The target is a DksA C4-type domain-containing protein from Bacteroidales.

Target sequence: MRTERYNEDDFNGFVEELINSSRLEGKESGIAKQMLDKGYDSLSEKQRYIFDKAIENNTVAECQRCGVDIPWCEMLEALDNGGYCGYCQHMMEKINEE

Starting antibody Fv, with heavy (H:) and light (L:) chains each numbered sequentially: VH: EVQLVQSGAEVKKPGASVKVSCKASGYTFTIYWLYWVRQAPGQGLEWIGEIDFTNGKANFNEKFKSRATLTVDTSTSTAYLELSSLRSEDTAVYYCARASSTSYWGQGTLVTVSS VL: DIQMTQSPSSLSASVGDRVTITCKASQNIYSYFAWFQQKPGKAPKGLIYSASSLYSGVPSRFSGSGSGTDFTLTISSLQPEDFATYYCQQRFGLPWTFGQGTKVEIK

Computed backbone of the complex, before any changes:
Amino acid sequence: MRTERYNEDDFNGFVEELINSSRLEGKESGIAKQMLDKGYDSLSEKQRYIFDKAIENNTVAECQRCGVDIPWCEMLEALDNGGYCGYCQHMMEKINEE
Amino acid sequence: EVQLVQSGAEVKKPGASVKVSCKASGYTFTIYWLYWVRQAPGQGLEWIGEIDFTNGKANFNEKFKSRATLTVDTSTSTAYLELSSLRSEDTAVYYCARASSTSYWGQGTLVTVSS
Amino acid sequence: DIQMTQSPSSLSASVGDRVTITCKASQNIYSYFAWFQQKPGKAPKGLIYSASSLYSGVPSRFSGSGSGTDFTLTISSLQPEDFATYYCQQRFGLPWTFGQGTKVEIK
């Protein structure tokens, strides 16, 4: 996951959802709370590594059909649907109806 | 390193069929869809279709739907485009490609159809 | 089919020039849009995906903007290696379609 995406709308909301859903373990959760409170730049080099891996392990980097960056608001659904953005999920559902 | 490597050039007569292969390496092949594009000499790019490697489901440009077949062999990480009833206007370079945040295209396969 | 119309069809420019190429879709395609560069005898190379995101390894002098129907590729300072044909592509509707291309020539 490219770290410049951390500046996009809804990234902090996604991190909050990871924390609140217990998808982040011990150190990951603590580091994520610090990131939300004080920003990504407040993290040490070791903390950034842990945080970036936690995000990577809980995301789909791109839509597997069209290659777009999956919006953070669609990310949890993309994890459940096999790695598709909302539009491609819709397209696949229509194909299956045929 | 992610690579898409295509089969070699083909020379065909009108009415024949051609089957172009696209072998993927360096990533989990079955996760991503592939699409196929062709380019006639001196012309632009034309999308032929796409295929989902997990189930072999394909979508086609209607222009090719009656003559094109897209298939996958997951055991060899290879996708195939077969185009039948070839005509001279099918002479083109055929590419496979993956839509992603990194640009991956095969090197192209020249198919020449001559009477 | 969704028509993709590029402008201009060709242009001549000098090294260091700011170059702008536009692409217009015949209907709303949101940001399901990409730019490609192609040099003679080579496969296309992705420059921009999702309308404005840079492909990995693409120099920062390339940028993309737009959404909906109007899209722009900008090269902030043209380099000798940027001499190529540029294509836009929509990835919203089937079939996926390309613009007719813009040939960038060195003056």

Every structure and binding effect described here is a prediction, not a measurement.

## Variant 1

H:W33T/H:A99Y, in CDR-H1 and CDR-H3, underperforms the starting design badly in silico. H:Trp33 originally lies against target Arg65, Tyr84 and Met92, while H:Ala99 touches Cys66. Shrinking one may leave a gap and enlarging the other may cause crowding, but the variant cannot be placed reliably enough to tell.

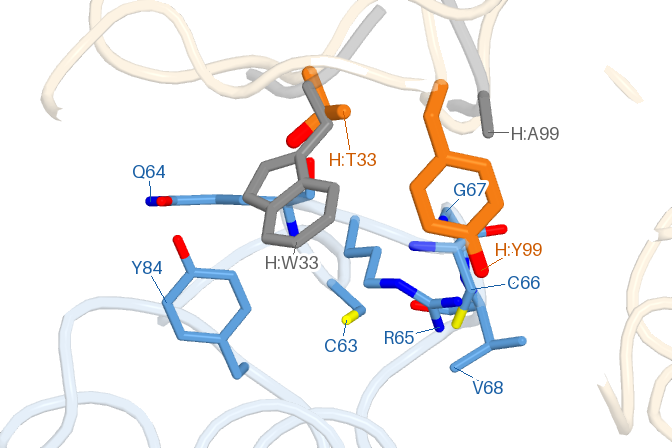
H:W33T/H:A99Y overlaid on the earlier pose near target Arg65, Cys66 and Tyr84, with old side chains gray, new ones orange and target residues blue. Dashes in these pictures mark polar contacts in a single prediction; the description keeps to bonds found in a majority of the models.

## Variant 2

With H:S101Y in CDR-H3, the modelled interaction gets weaker. Tyrosine keeps the backbone hydrogen bond to target Glu62 but trades serine's side-chain bond for packing. H:Ser100 gains a bond to Glu62 as H:Tyr32 loses one, a rearrangement that seems unfavorable in this setting.

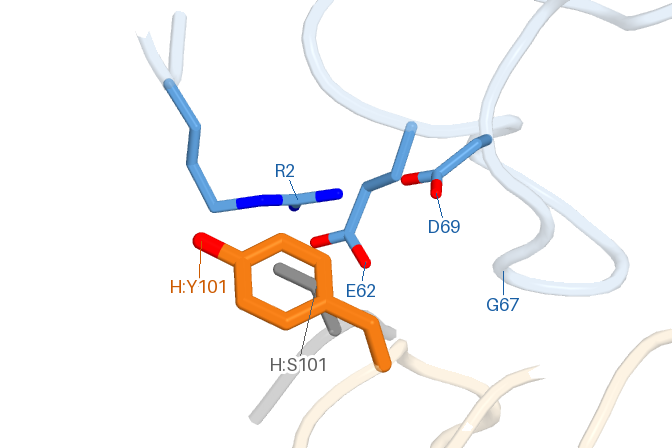
H:S101Y beside target Arg2, Glu62 and Asp69.

## Variant 3

L:Y49R/L:F92W outperforms the start in silico and becomes the incumbent. At framework position 49, tyrosine's hydrogen bonds to target Arg2 and Asp69 give way to a salt bridge with Asp69 and a bond to the Gly67 backbone, despite Arg2's like charge nearby. L:Ser53 now bonds to Arg2, and L:Ser50 touches Val68. In CDR-L3, L:Trp92 preserves phenylalanine's contacts with Tyr87. Either mutation could supply the gain.

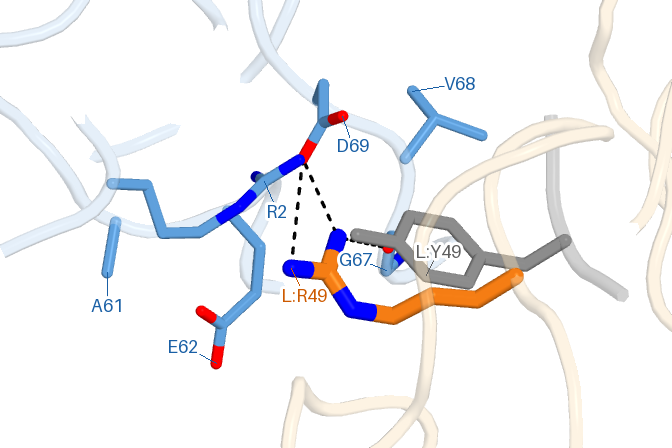
L:Y49R among target Arg2, Gly67 and Asp69.

## Variant 4

H:W33D/L:W92F is expected to hurt. H:Asp33 still hydrogen-bonds to target Tyr84 but loses tryptophan's contacts with Gln64, Arg65 and Met92, and neighboring residues lose contacts too. L:Phe92 retains its hold on Tyr87, so the missing heavy-chain ring is the likelier cause.

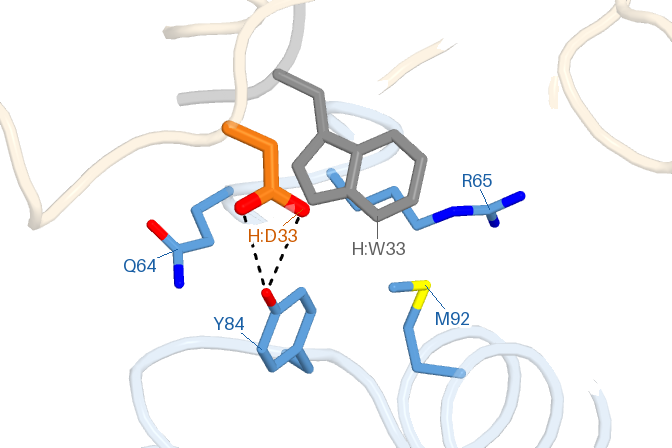
H:W33D with target Gln64, Arg65, Tyr84 and Met92.

## Variant 5

The modelled interaction gets stronger with H:Y32Q/L:L94E, and both mutations carry forward. In CDR-H1, glutamine gives up tyrosine's bond to target Glu62 and bonds to Tyr84 and the Gly82 backbone. H:Arg98 gains a bond to Gln64, while H:Trp33 loses its backbone bond there. In CDR-L3, glutamate exchanges leucine's contact with Met91 for a salt bridge to Arg65. Both plausibly suit this polar patch, though their shares are unknown.

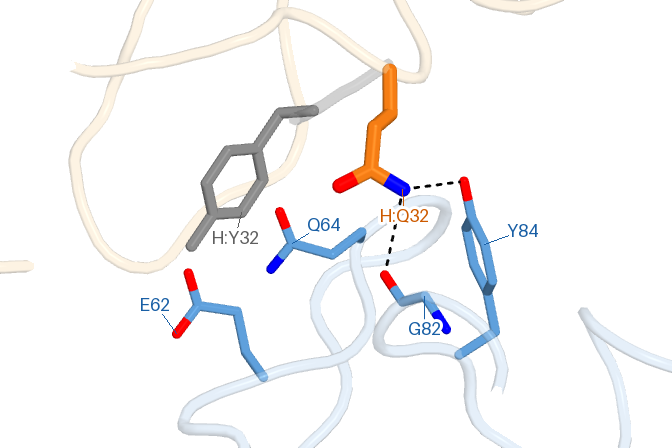
H:Y32Q near target Glu62, Gln64, Gly82 and Tyr84.

## Variant 6

H:N59K/L:Y32I falls far below the incumbent in silico, with no dependable docking geometry. Beforehand, H:Asn59 in CDR-H2 touches target Ile95, and L:Tyr32 in CDR-L1 covers Cys66, Val68, Cys85 and Tyr87. Isoleucine may cover that surface poorly, and a charge may be unwelcome beside Ile95.

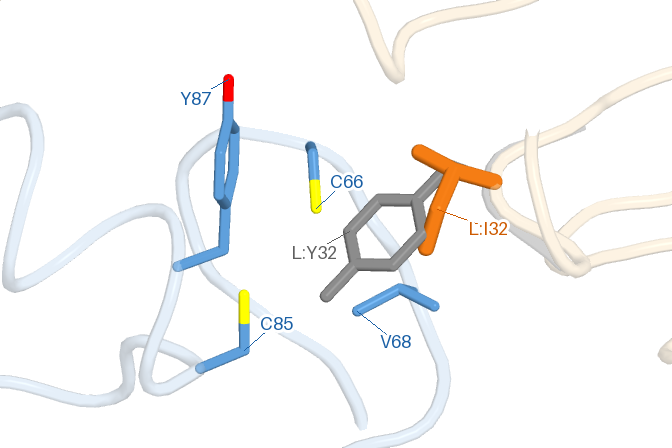
L:Y32I superimposed on the earlier pose, with target Cys66, Val68, Cys85 and Tyr87.

## Variant 7

L:Y32F/L:R91M is expected to hurt severely. Phenylalanine keeps tyrosine's packing partners, but methionine in CDR-L3 only grazes target Cys66 and Val68, losing arginine's hydrogen bond to the Cys66 backbone. H:Gln32 also loses its bond to Gly82. Suspicion falls mainly on position 91, where methionine offers length without a hydrogen-bond donor.

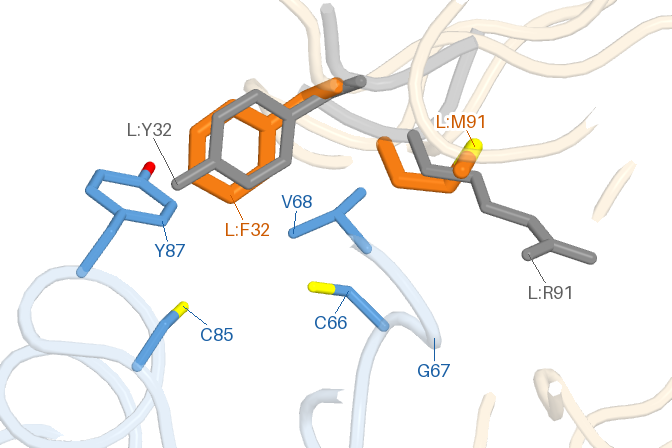
L:Y32F/L:R91M around target Cys66, Val68 and Tyr87.

## Variant 8

Under H:E50K/L:R91L, the modelled interaction gets much weaker, and the binding geometry is uncertain. H:Glu50 in CDR-H2 normally pairs with target Arg65, which lysine would be expected to repel. Leucine, meanwhile, cannot reproduce L:Arg91's bond to the Cys66 backbone. Either could be damaging.

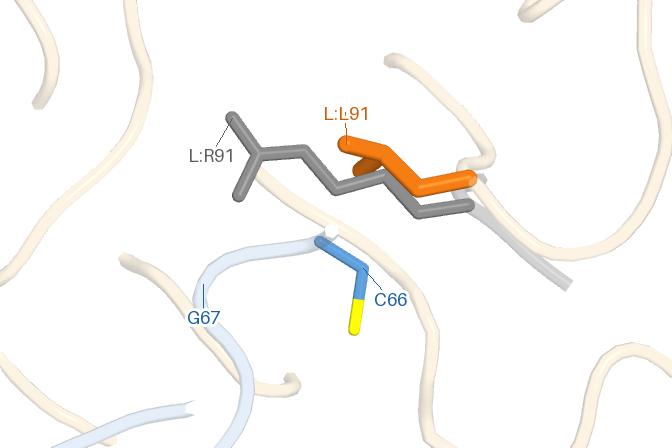
L:R91L next to target Cys66 and Gly67.

## Variant 9

H:E50Q/L:S50K also underperforms heavily in silico, without a trustworthy placement. Glutamine resembles glutamate in shape but lacks the charge for the salt bridge to target Arg65. Lysine replaces a small CDR-L2 serine that fits against Val68 and Asp69. Lost attraction and added bulk are both possible explanations.

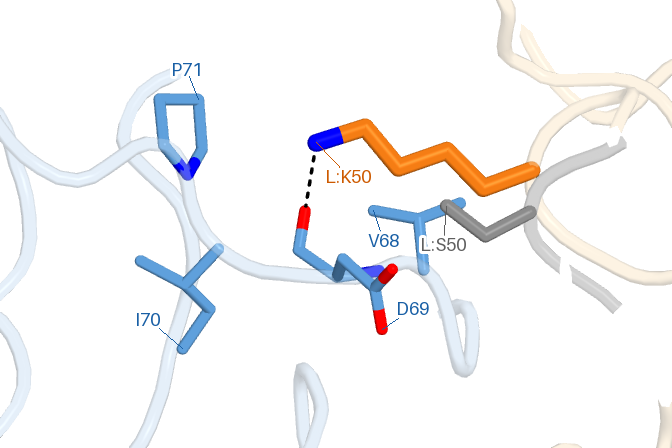
L:S50K near target Val68, Asp69 and Pro71.

## Variant 10

H:S100Y/L:Y32W leaves the modelled interaction about the same, so the incumbent stays. In CDR-H3, tyrosine replaces serine's hydrogen bond to target Glu62 with packing against Glu62 and Gln64. L:Trp32 covers Cys66, Val68 and Cys85 but misses Tyr87. L:Arg49 gains a salt bridge to Glu62, while H:Arg98 releases Gln64. Gains and losses may cancel.

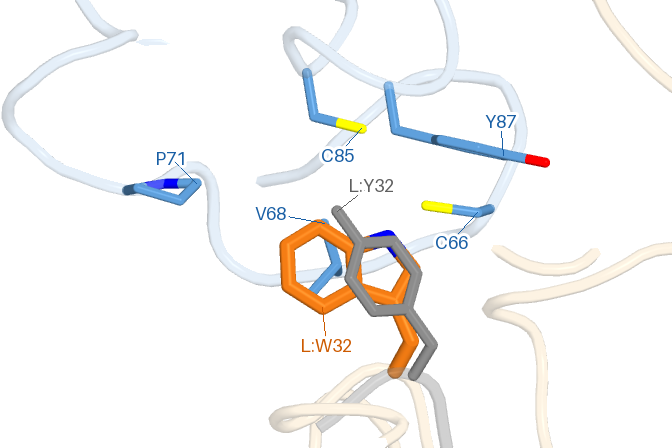
L:Y32W facing target Cys66, Val68, Cys85 and Tyr87.

## Variant 11

A large loss is predicted for H:W33E/L:R49Y. H:Glu33 touches target Gln64 and Arg65 but abandons Tyr84 and Met92, again suggesting that an acid cannot substitute for the broad ring. The restored L:Tyr49 makes only glancing contacts, without arginine's bonds to Gly67 and Asp69.

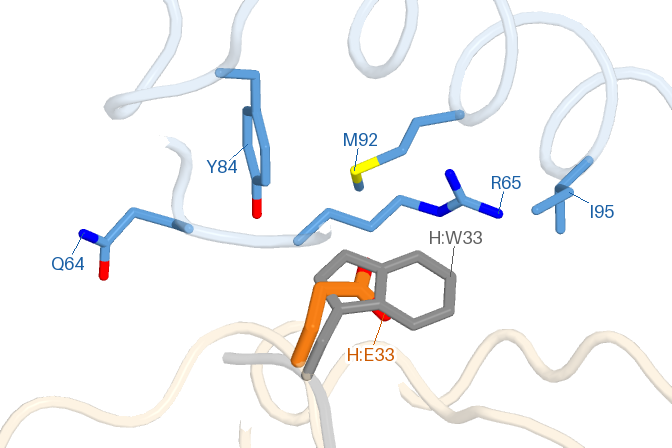
H:W33E among target Gln64, Arg65, Tyr84 and Met92.

## Variant 12

H:N59G/L:S50K makes the modelled interaction far weaker. Glycine nearly loses target Ile95, although H:Trp33 picks up that contact. L:Lys50 keeps Val68 and the Asp69 backbone bond but forms no salt bridge. L:Tyr32, L:Ser53 and L:Arg91 all lose contacts, hinting that lysine disturbs the light chain's fit, though glycine may contribute.

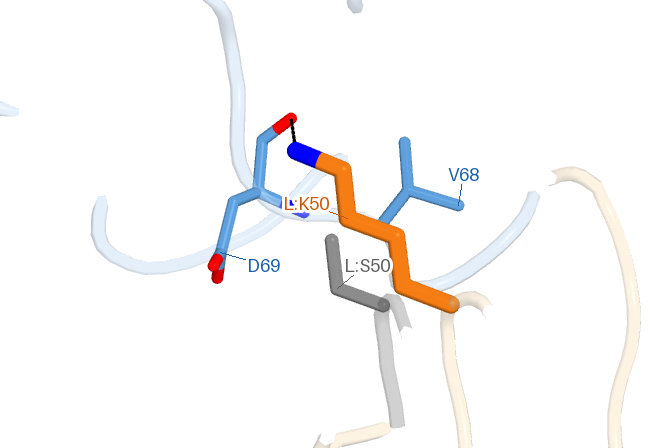
L:S50K alongside target Val68 and Asp69.

## Variant 13

In silico, L:Y32M/L:W92V underperforms the incumbent. Methionine retains target Cys66, Val68 and Tyr87 but loses Cys85. Valine still touches Tyr87 and keeps the backbone hydrogen bond, which needs no particular side chain. Removing both aromatic rings probably thins the packing.

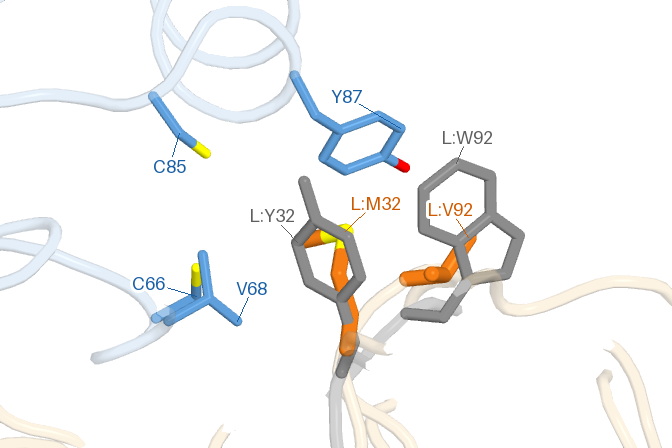
L:Y32M/L:W92V with target Cys66, Val68, Cys85 and Tyr87.

## Variant 14

L:R49H is expected to make little difference and is not kept. Histidine merely brushes target Gly67 and Asp69, and L:Ser50 loses Val68. Arginine's salt bridge thus appears dispensable, perhaps because repulsion from Arg2 offsets its benefit.

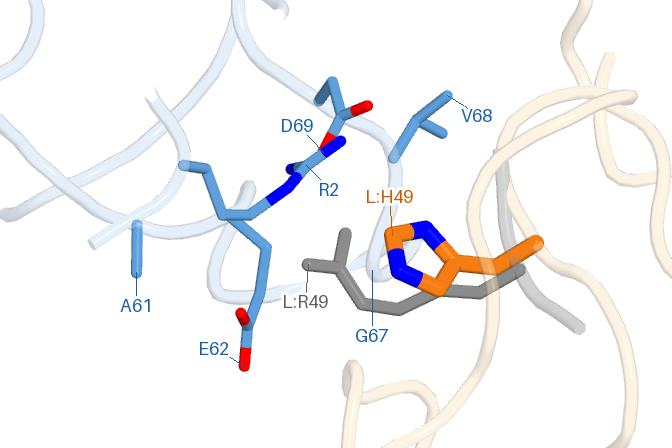
L:R49H near target Arg2, Gly67 and Asp69.

## Variant 15

L:S31D, in CDR-L1, is expected to help and joins the incumbent. Serine and aspartate alike sit at the very edge of contact with target Val68, so direct contacts do not explain this gain.

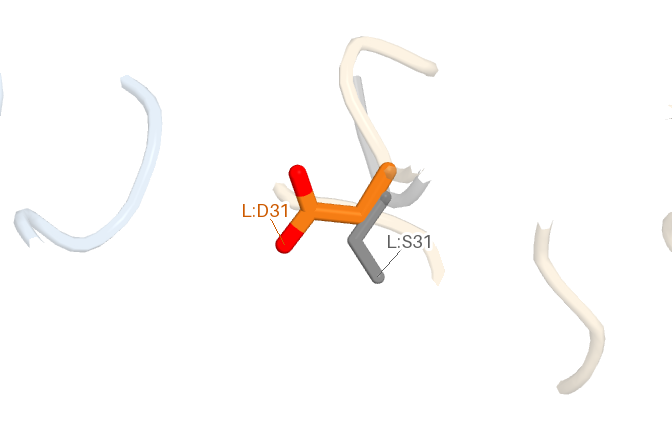
L:S31D, with no target residue close enough to draw.

## Variant 16

H:S101Y/L:W92F roughly matches the incumbent in silico and is not adopted. L:Phe92 preserves the contacts with target Tyr87. H:Tyr101 again trades a side-chain bond to Glu62 for packing, and H:Ser100 does likewise. This time L:Arg49 gains a salt bridge to Glu62, which may compensate.

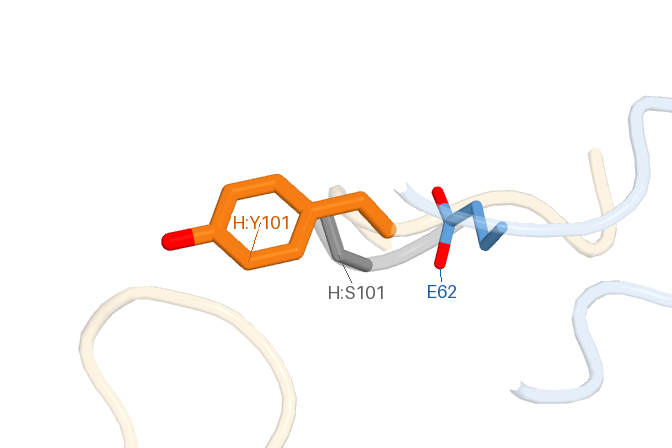
H:S101Y against target Glu62.

## Variant 17

The modelled interaction weakens with H:A58I/H:S101T. In CDR-H2, isoleucine stays as marginal to target Ile95 as alanine is. H:Thr101 touches Glu62 but loses both the side-chain and backbone hydrogen bonds. Its branching may spoil the geometry, though the mutation is not tested alone.

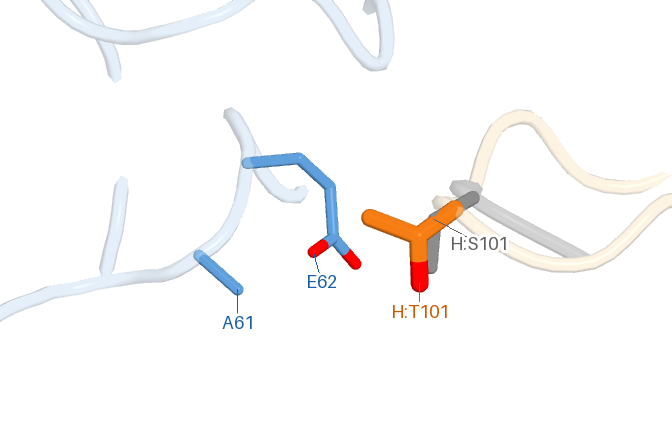
H:S101T beside target Ala61 and Glu62.

## Variant 18

H:K57Q/H:S101Y is predicted to be about neutral, leaving the incumbent in place. In CDR-H2, glutamine turns lysine's faint contacts into packing against target Ile95 and a bond to the Met92 backbone. H:Tyr101 keeps its backbone bond to Glu62 and adds a bond to Gln64, while L:Arg49 again pairs with Glu62. Both serines' side-chain bonds to Glu62 are lost, possibly offsetting these additions.

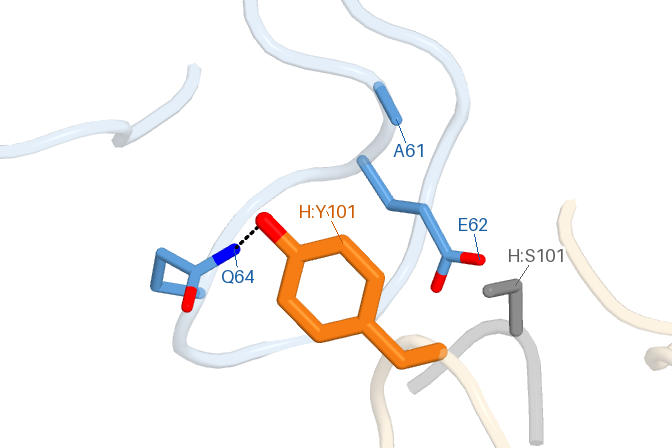
H:S101Y with target Ala61, Glu62 and Gln64.

## What the target wants

The best design is variant 15, carrying H:Y32Q/L:S31D/L:Y49R/L:F92W/L:L94E. It far outperforms the start in silico, with a confidently predicted interface.

Final sequences: VH: EVQLVQSGAEVKKPGASVKVSCKASGYTFTIQWLYWVRQAPGQGLEWIGEIDFTNGKANFNEKFKSRATLTVDTSTSTAYLELSSLRSEDTAVYYCARASSTSYWGQGTLVTVSS VL: DIQMTQSPSSLSASVGDRVTITCKASQNIYDYFAWFQQKPGKAPKGLIRSASSLYSGVPSRFSGSGSGTDFTLTISSLQPEDFATYYCQQRWGEPWTFGQGTKVEIK

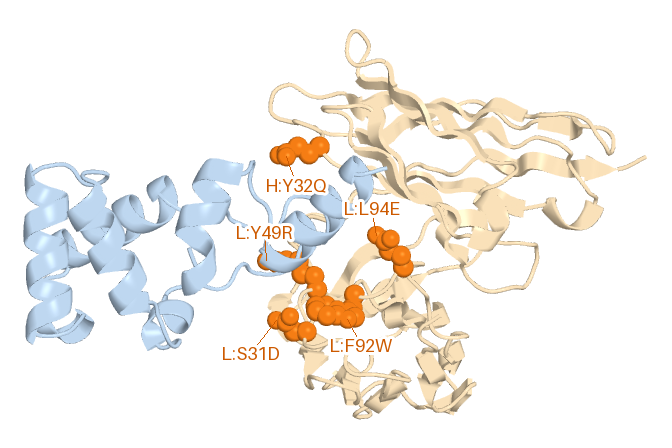
The final complex, with the target pale blue, the binder pale orange and side chains that differ from the start as orange spheres.

The predictions favor aromatic cover and well-placed polar groups around the target loop from Glu62 to Asp69. H:Trp33 spans Arg65, Tyr84 and Met92, L:Tyr32 covers Cys66, Val68, Cys85 and Tyr87, and tryptophan or phenylalanine at L:92 meets Tyr87. Acids at H:50 and L:94 pair with Arg65, while L:Arg91 bonds to the Cys66 backbone. H:Gln32 reaches Gly82 and Tyr84, and H:Asn59 rests against Ile95.

Near target Glu62, the predictions support serines at H:100 and H:101, with tyrosine tolerated in some combinations. L:49 accepts arginine or histidine, and aspartate is favored at L:31 for reasons the contacts leave open.

They argue against replacing H:Trp33 with small or acidic residues, removing the charge at H:50, making L:91 hydrophobic, putting lysine at L:50, or giving up the ring at L:32. These warnings come from paired mutations, so each individual cost remains an inference.